# Changing an antibody Fv against Beggiatoa acyl carrier protein

The target is the acyl carrier protein from Beggiatoa: MSLTADDVLHTLNLLLKPEGIVLDPKKLHYQIVGDLFEEHDAGDEFVGQVLRQYQIKPQGWLEVDTIQELIDFIVQEKNTTHT

The starting Fv, numbered sequentially along each chain, is: VH: QVQLVQSGAEVKKPGSSVKVSCKASGGNFDTQLIGWVRQAPGQGLEWVGSVIPIFDTTNYARKFQGRVTITADKSSNIAYMELTSLRFEDTAVYYCARVRRLYRALPDGGRSALTLVWGQGTTVTVSS VL: QSALTQPPSASGSPGQSVTISCTGTYNDIGRRNYVSWYQQHAGKVPKLMIFEVSERPSGVPDRFSGSKSGNTASLTVSGLQAEDEADYYCSSYDFSLKRIVFGGGTKLTVL

Folding the sequences together gives this model.
């Protein structure tokens, strides 16, 4: 079965649980990743952790502003066949 | 690709106001951080302030507090910087810039970068 | 006054190397690796040469390199060419001010 956006959202919430953060599904399109955390660099660590969780090795730098953009990237990357 | 196109040159008198526009194309304007940087003749780059359009969240450098207003029109994808009570020393090129938030996963951790994508600049001349 | 300190000028002869420093604090340079360097020729828009302290965007020659130690970042231009004559600005994110800050700029002259 293909990975869904809801699957990814569930995983993000599991990773955020130790921080006491639960994502609002209605706000994903404008929830900026760095704004989840009091310090800007915690968002950097979170994105790296998520990409490692999905075993994603980007060829270069990934541009992401919002949680929805992060989810969309993961779904696309895991459901796309690369040759 | 995000591109930023700014309004044309302005000549203003001391004590007046100027409003510079910055139209963004590409990307999601609402969540982008749009900043303003100025450069007086022969001088360095100086951060003026910023806005995140969806929240109207602004951040102004202390030097400009009280004289600058930065806004965004999400329906047209245009950001604005208005500077009031103009002085001769406000003569400068005013750049809008989009702050890119970049991420990379490496075996030993996550990395991030903040880089600027620049508009072409708007020359504002304050002259009597 | 600029938040990051750069020398106002630097110079070198063609083929030589020049290093430009950018000194700040823990909260802008030391804490994380947000340092970028911009090249600006007269009358032109600044161009990104280095980001993340030492990363080169596509199209920037490898004779441009960056590093940092403690609260000081450095841009090194090796194999100097006439076209490298420009103003160079460092920038970083300042965790105290919660915004991007710039150095005062360095005018690089190629003799």
């Amino acid at each position: 079965m293909s990975l869904t956006a809801d699957d990814v959202l569930h995983t993000l919430n599991l990773l955020l649980k130790p921080e006491g953060i639960v994502l609002d599904p209605k706000k994903l399109h404008y929830q900026i990743v760095g704004d989840l955390f009091e310090e800007h660099d915690a968002g950097d660590e979170f994105v790296g952790q998520v990409l490692r969780q999905y075993q994603i090795k980007p060829q270069g730098w990934l541009e992401v502003d919002t949680i929805q953009e992060l989810i969309d990237f993961i779904v696309q990357e895991k459901n796309t066949t690369h040759t | 690709q995000v591109q930023l196109v700014q309004s044309g040159a302005e000549v203003k008198k001391p004590g007046s106001s100027v409003k510079v526009s910055c139209k963004a194309s590409g990307g999601n304007f609402d969540t982008q951080l749009i900043g303003w940087v100025r450069q007086a003749p022969g001088q360095g780059l100086e951060w003026v302030g910023s806005v995140i359009p969806i929240f109207d969240t602004t951040n102004y450098a202390r030097k400009f507090q009280g004289r600058v207003t930065i806004t965004a029109d999400k329906s047209s994808n245009i950001a604005y910087m208005e500077l009031t009570s103009l002085r001769f020393e406000d003569t400068a090129v005013y750049y809008c810039a989009r702050v890119r938030r970049l991420y990379r996963a490496l075996p030993d951790g996550g990395r991030s970068a903040l880089t600027l994508v620049w508009g072409q600049g708007t020359t504002v001349t304050v002259s009597s | 006054q600029s938040a990051l300190t750069q020398p106002p000028s630097a110079s070198g002869s063609p083929g030589q190397s020049v290093t430009i420093s950018c000194t700040g604090t823990y909260n802008d340079i030391g804490r994380r690796n947000y340092v970028s360097w911009y090249q600006q020729h007269a009358g032109k828009v600044p161009k990104l040469m280095i980001f993340e302290v030492s990363e080169r965007p596509s199209g920037v020659p490898d004779r441009f390199s960056g590093s940092k130690s403690g609260n000081t970042a450095s841009l090194t231009v090796s194999g100097l060419q006439a076209e490298d004559e420009a103003d160079y600005y460092c920038s970083s994110y300042d965790f105290s001010l919660k915004r991007i800050v710039f150095g005062g700029g360095t005018k690089l002259t190629v003799l």

All structures and binding effects here come from computation, not experiment.

## Step 1: VH N28G and VH L114E

VH N28 in CDR-H1 only grazes target E69, and VH L114 in CDR-H3 grazes target H40. There is reason to expect that these changes make binding weaker, so the starting design remains the baseline.

The variant cannot be placed reliably on the target. Adding a carboxylate near an acidic surface may be unfavorable, or glycine may loosen CDR-H1.

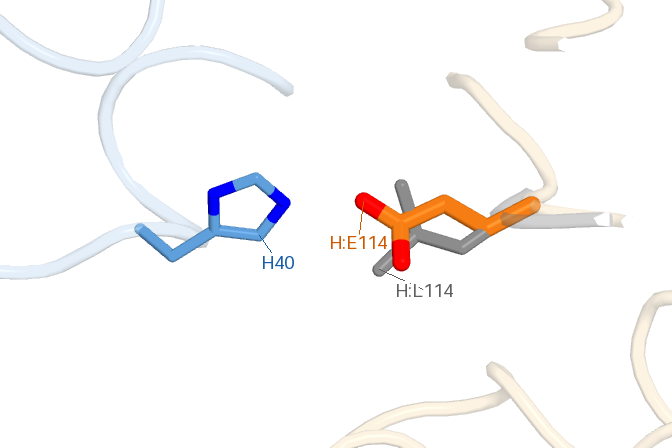
VH L114E near target H40, overlaid on the baseline pose, with the old side chain gray, the new one orange and the target blue. These views use one predicted model apiece and draw its polar contacts as dashes; the text counts only contacts that most of the models share.

## Step 2: VH G109S and VL Y34L

VH G109 in CDR-H3 brushes target R52, while VL Y34 in CDR-L1 rests against target H40 and hydrogen-bonds to D44. Introduced into this binder, the pair is a predicted setback and is dropped.

No dependable complex emerges. Leucine cannot supply tyrosine's hydrogen bond, a likely cost, though the serine could also contribute.

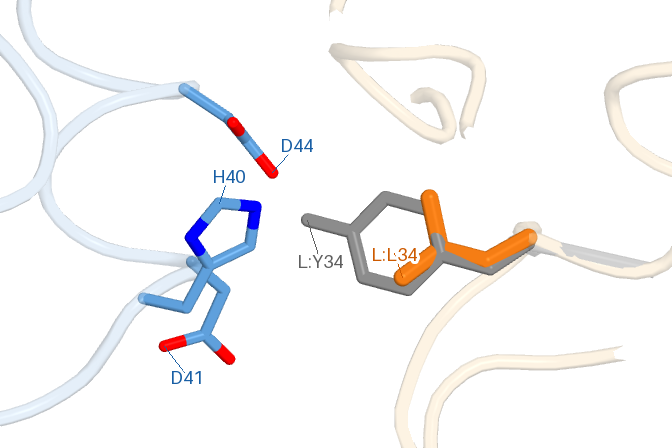
VL Y34L overlaid on the baseline pose, with target H40, D41 and D44.

## Step 3: VH L102W and VH A105W

In CDR-H3, VH L102 lies against target W61 and E63, and VH A105 against target L51. With both tryptophans in place, the Fv is expected to bind worse, and the baseline stands.

The binding geometry becomes uncertain. Two indole rings may be too bulky for a stretch of loop already in close contact with the target.

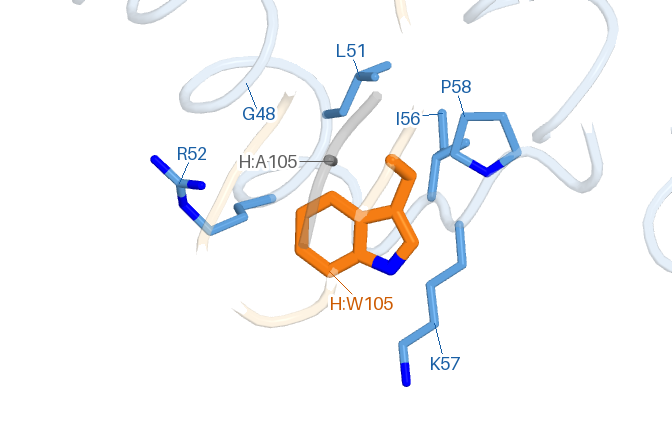
VH A105W with target G48, L51, R52, I56, K57 and P58.

## Step 4: VH I52R and VH S112V

VH I52 in CDR-H2 contacts target I32, and VH S112 in CDR-H3 touches and hydrogen-bonds to target D44. There is reason to expect much stronger binding from this pair, which becomes the baseline.

VH R52 keeps the contact with target I32 and adds a salt bridge to D65. VH V112 gives up the hydrogen bond but stays against target D44, which gains a salt bridge from VH R101 and a hydrogen bond from VH Y103. VH R104 also reaches target P58.

Arginine plausibly suits a spot where a hydrophobic residue lies near an acid, and valine may leave target D44 free for other partners. Neither change is tested alone, so the credit cannot be divided.

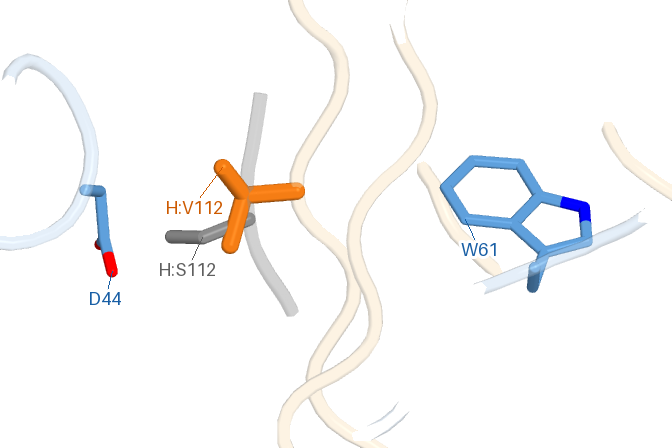
VH S112V with target D44 and W61.

## Step 5: VH L102K and VH A113W

Within CDR-H3, VH L102 contacts target W61 and E63, while VH A113 now only skims that tryptophan. These changes are a large predicted setback and are not kept.

The model finds no convincing arrangement. Lysine might seem a good partner for target E63, but it may sacrifice leucine's hydrophobic fit, and tryptophan may not fit in an alanine's space.

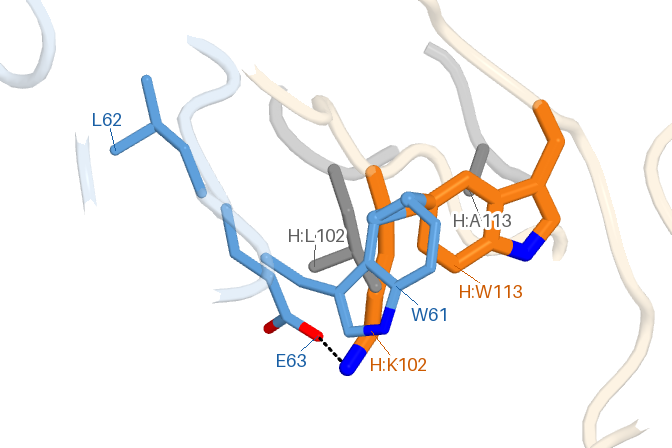
VH L102K and VH A113W with target W61, L62 and E63.

## Step 6: VL I29V

VL I29 in CDR-L1 makes no consistent contact with the target. With valine in place, predicted binding is about the same, so the baseline keeps isoleucine.

Valine makes no lasting contact either, which probably explains why losing one carbon matters so little.

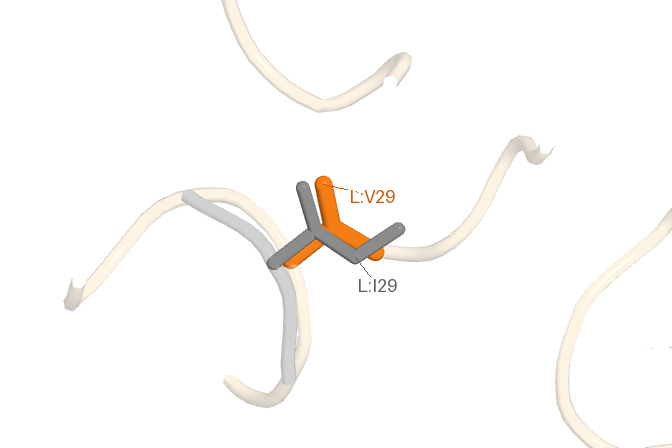
VL I29V, with no target residue near enough to draw.

## Step 7: VH A113H and VL F95Y

VH A113 lightly touches target W61, and VL F95 in CDR-L3 sits against target H40 and D41. Expect these changes to make binding much weaker; neither carries forward.

There is no trustworthy pose to inspect. As in step 5, a large ring replaces VH A113, suggesting crowding, but the tyrosine's added hydroxyl may hurt too.

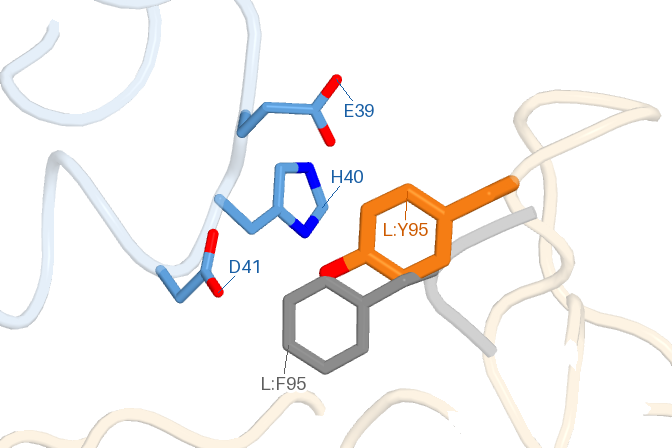
VL F95Y with target E39, H40 and D41.

## Step 8: VH R100N and VH V112L

VH R100 in CDR-H3 lies along target E63 and forms a salt bridge with it, while VH V112 contacts target D44. In this binder, the pair is a modelled setback, leaving the baseline unchanged.

Asparagine hardly reaches target E63, while leucine still meets target D44. VH R98 gains a salt bridge to target D65, but VH Y103 loses its hydrogen bond to target D44. Packing is also lost between VH R104 and target P58, and between VL R32 and target E45. The missing charge is a likely cost, and the larger leucine may displace its neighbors.

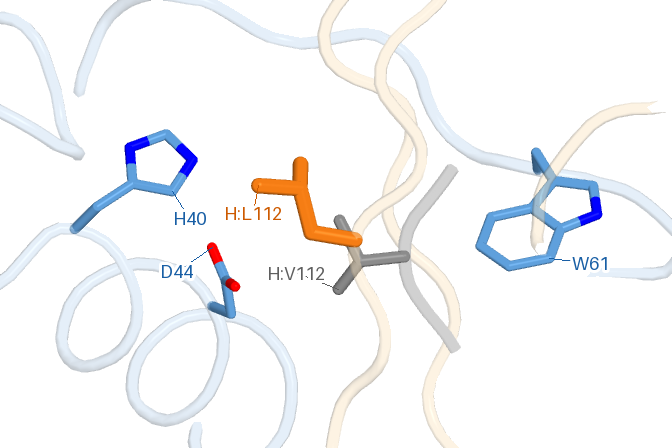
VH V112L with target H40, D44 and W61.

## Step 9: VH R52Y and VH Y103D

VH R52 touches target I32 and pairs with D65. VH Y103 in CDR-H3 nestles against target D44, V47 and V64, hydrogen-bonds to D44, and makes a backbone-to-backbone hydrogen bond with L62. With both replaced, the Fv is predicted to bind far worse, and the variant is discarded.

No clear binding mode remains. Aspartate probably leaves a hydrophobic patch uncovered while repelling target D44, and tyrosine cannot replace arginine's charge.

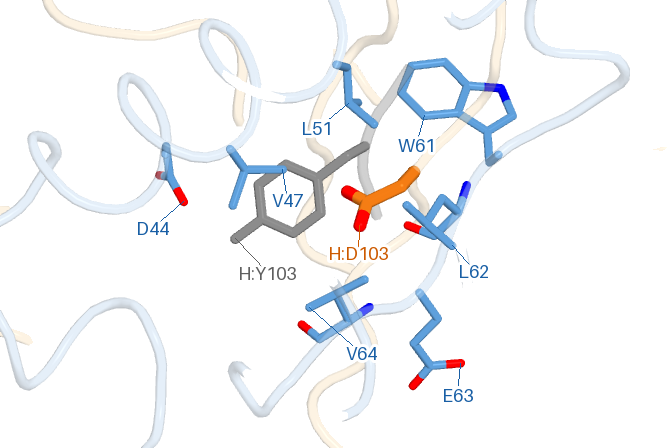
VH Y103D overlaid on the baseline pose, with target D44, V47, L51, W61, L62, E63 and V64.

## Step 10: VL R32Y and VL F95Y

VL R32 in CDR-L1 lies against target D41 and E45, forming salt bridges with both, and VL F95 contacts target H40 and D41. There is reason to expect weaker binding, so the baseline stays.

VL Y32 retains only packing with target D41, and VL Y95 has no stable contact. VH A105 gains contact with target G48, and VH G110 a backbone hydrogen bond to target E45, while VH R104 leaves target P58. The lost salt bridges and aromatic packing probably outweigh those gains.

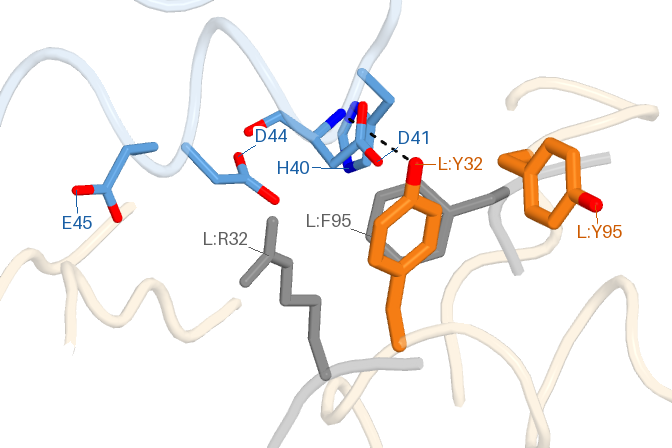
VL R32Y and VL F95Y with target H40, D41, D44 and E45.

## Step 11: VH G110T

VH G110 in CDR-H3 makes only glancing contact with target R52. Introduced into this binder, threonine is a predicted improvement and joins the baseline.

VH T110 settles against target G48. Elsewhere, VH T31 picks up target I32, and VL R32 loses its packing with target E45 but keeps the salt bridge. A glycine leaves room on a helix surface, which threonine's small branched side chain plausibly fills. It may also stiffen the loop.

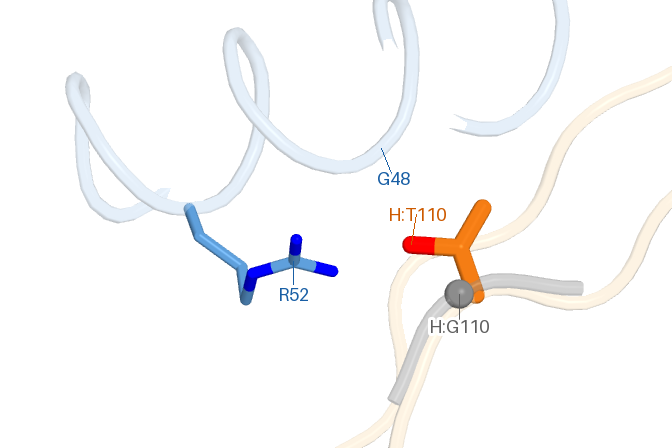
VH G110T with target G48 and R52.

## Step 12: VH V112P and VL Y93S

VH V112 contacts target D44, and VL Y93 in CDR-L3 leans on target H40. With these changes in place, computed binding is far worse, and both are dropped.

Proline still touches target D44, but serine has no persistent contact, and both VH R111 and VL E55 lose target W61. Proline may distort CDR-H3, while serine is probably too short to stand in for the ring.

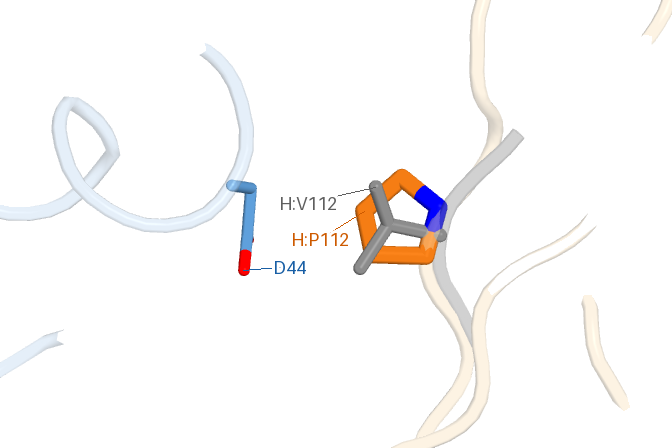
VH V112P with target D44.

## Step 13: VH R98Y

VH R98, at the base of CDR-H3, forms a salt bridge with target E63. Expect tyrosine to make binding neither stronger nor weaker; the baseline retains arginine.

Tyrosine rests against target E63 and hydrogen-bonds to it, while VH L106 and VH G109 gain backbone hydrogen bonds to target R52. These contacts may offset the lost charge pair.

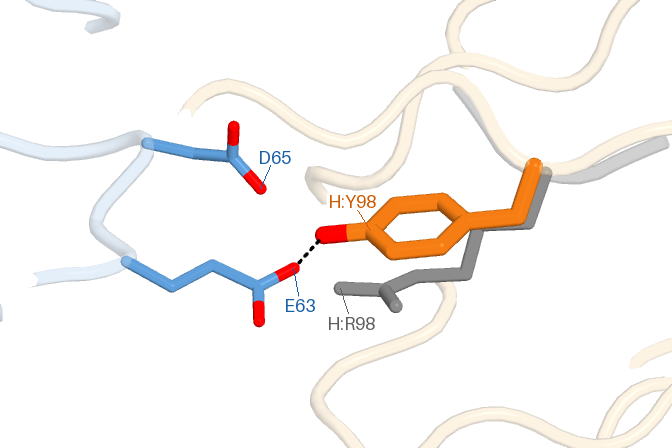
VH R98Y with target E63 and D65.

## Step 14: VH F55V

VH F55 in CDR-H2 sits against target Y30. In this binder, valine is a neutral change for predicted binding and is not adopted.

Valine only brushes target Y30, and VH T31 loses target I32, while VH G109 gains a backbone hydrogen bond to target R52. The aromatic contact may contribute little, or the new bond may compensate.

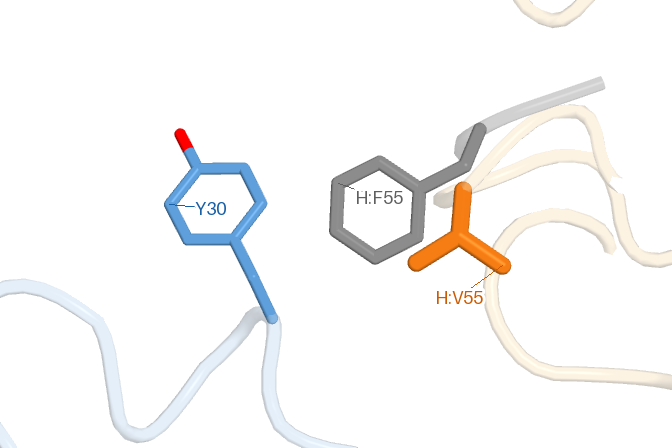
VH F55V with target Y30.

## Step 15: VL E52M

VL E52 in CDR-L2 contacts target W61. With methionine in place, the Fv is expected to bind about the same, so glutamate stays.

Methionine also meets target W61, although VL E55 loses its contact with that ring. This position seems to offer surface for packing, with little need for charge.

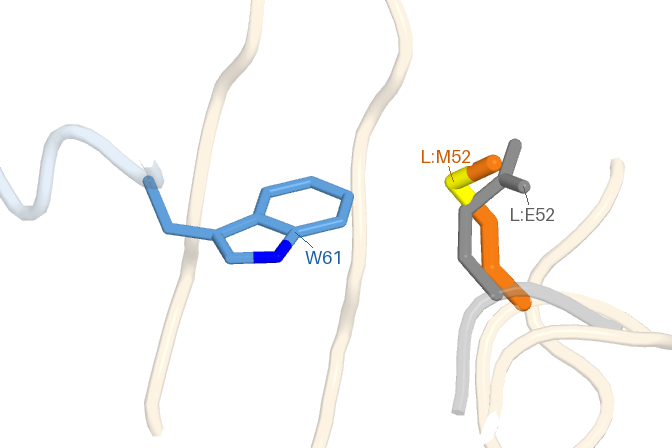
VL E52M with target W61.

## Step 16: VH R100F and VL R31L

VH R100 lies against target E63 in a salt bridge, and VL R31 in CDR-L1 bridges to target E39 and D41. There is reason to expect much weaker binding, and the baseline holds.

Phenylalanine keeps only the packing with target E63, and leucine makes no steady contact. VH R98 again picks up target D65, which apparently cannot make up for the missing salt bridges.

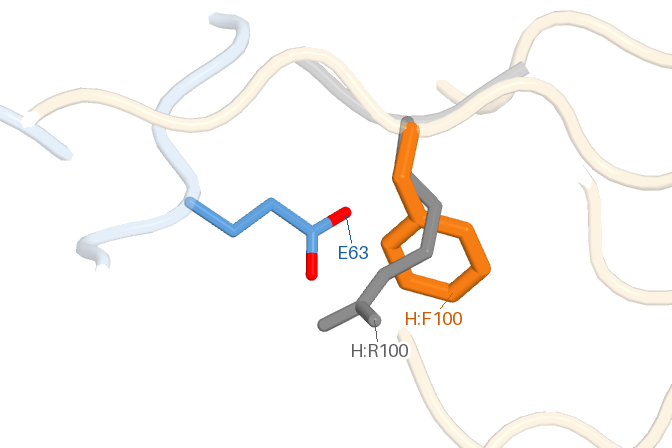
VH R100F with target E63.

## What this target wants from a binder

The best design carries VH I52R, VH S112V and VH G110T. It is predicted to bind far better than the start, with moderate confidence in the modelled interface.

Its sequence is: VH: QVQLVQSGAEVKKPGSSVKVSCKASGGNFDTQLIGWVRQAPGQGLEWVGSVRPIFDTTNYARKFQGRVTITADKSSNIAYMELTSLRFEDTAVYYCARVRRLYRALPDGTRVALTLVWGQGTTVTVSS VL: QSALTQPPSASGSPGQSVTISCTGTYNDIGRRNYVSWYQQHAGKVPKLMIFEVSERPSGVPDRFSGSKSGNTASLTVSGLQAEDEADYYCSSYDFSLKRIVFGGGTKLTVL

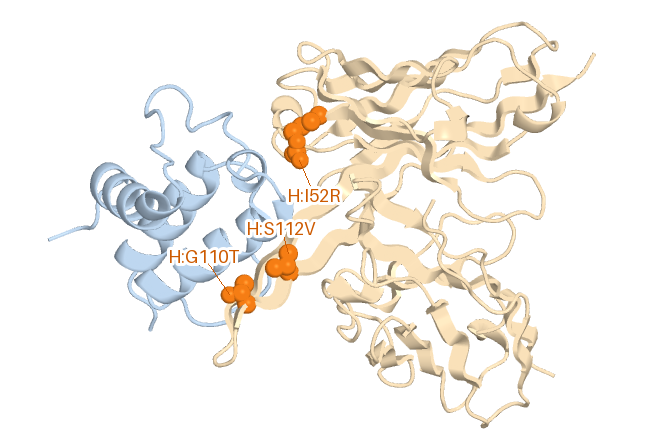
The final complex, with the target pale blue, the binder pale orange and changed side chains as orange spheres.

The predictions favor arginines facing the target's acids: VH R100 at target E63, VH R101 at target D44, and VL R31 and VL R32 across target E39, D41 and E45. VH R52 belongs to the most helpful pair, although in the final model it touches target I32 without the bridge to D65.

They also favor closely fitted packing: VH Y103 against target D44, V47 and V64, VH L102 against target W61, and the rings of VL Y34, Y93 and F95 along target H40, D41 and D44. Compact side chains appear to suit VH 105, 110, 112 and 113, with threonine at VH 110 the only gain traced to a single change. VH 98, VH 55 and VL 52 tolerate the replacements tried.

The predictions argue against adding acids to CDR-H3, crowding its alanines, putting leucine or proline at VH 112, or removing the arginines at VH 100, VL 31 and VL 32. All these warnings come from paired changes, so each position's share remains an inference.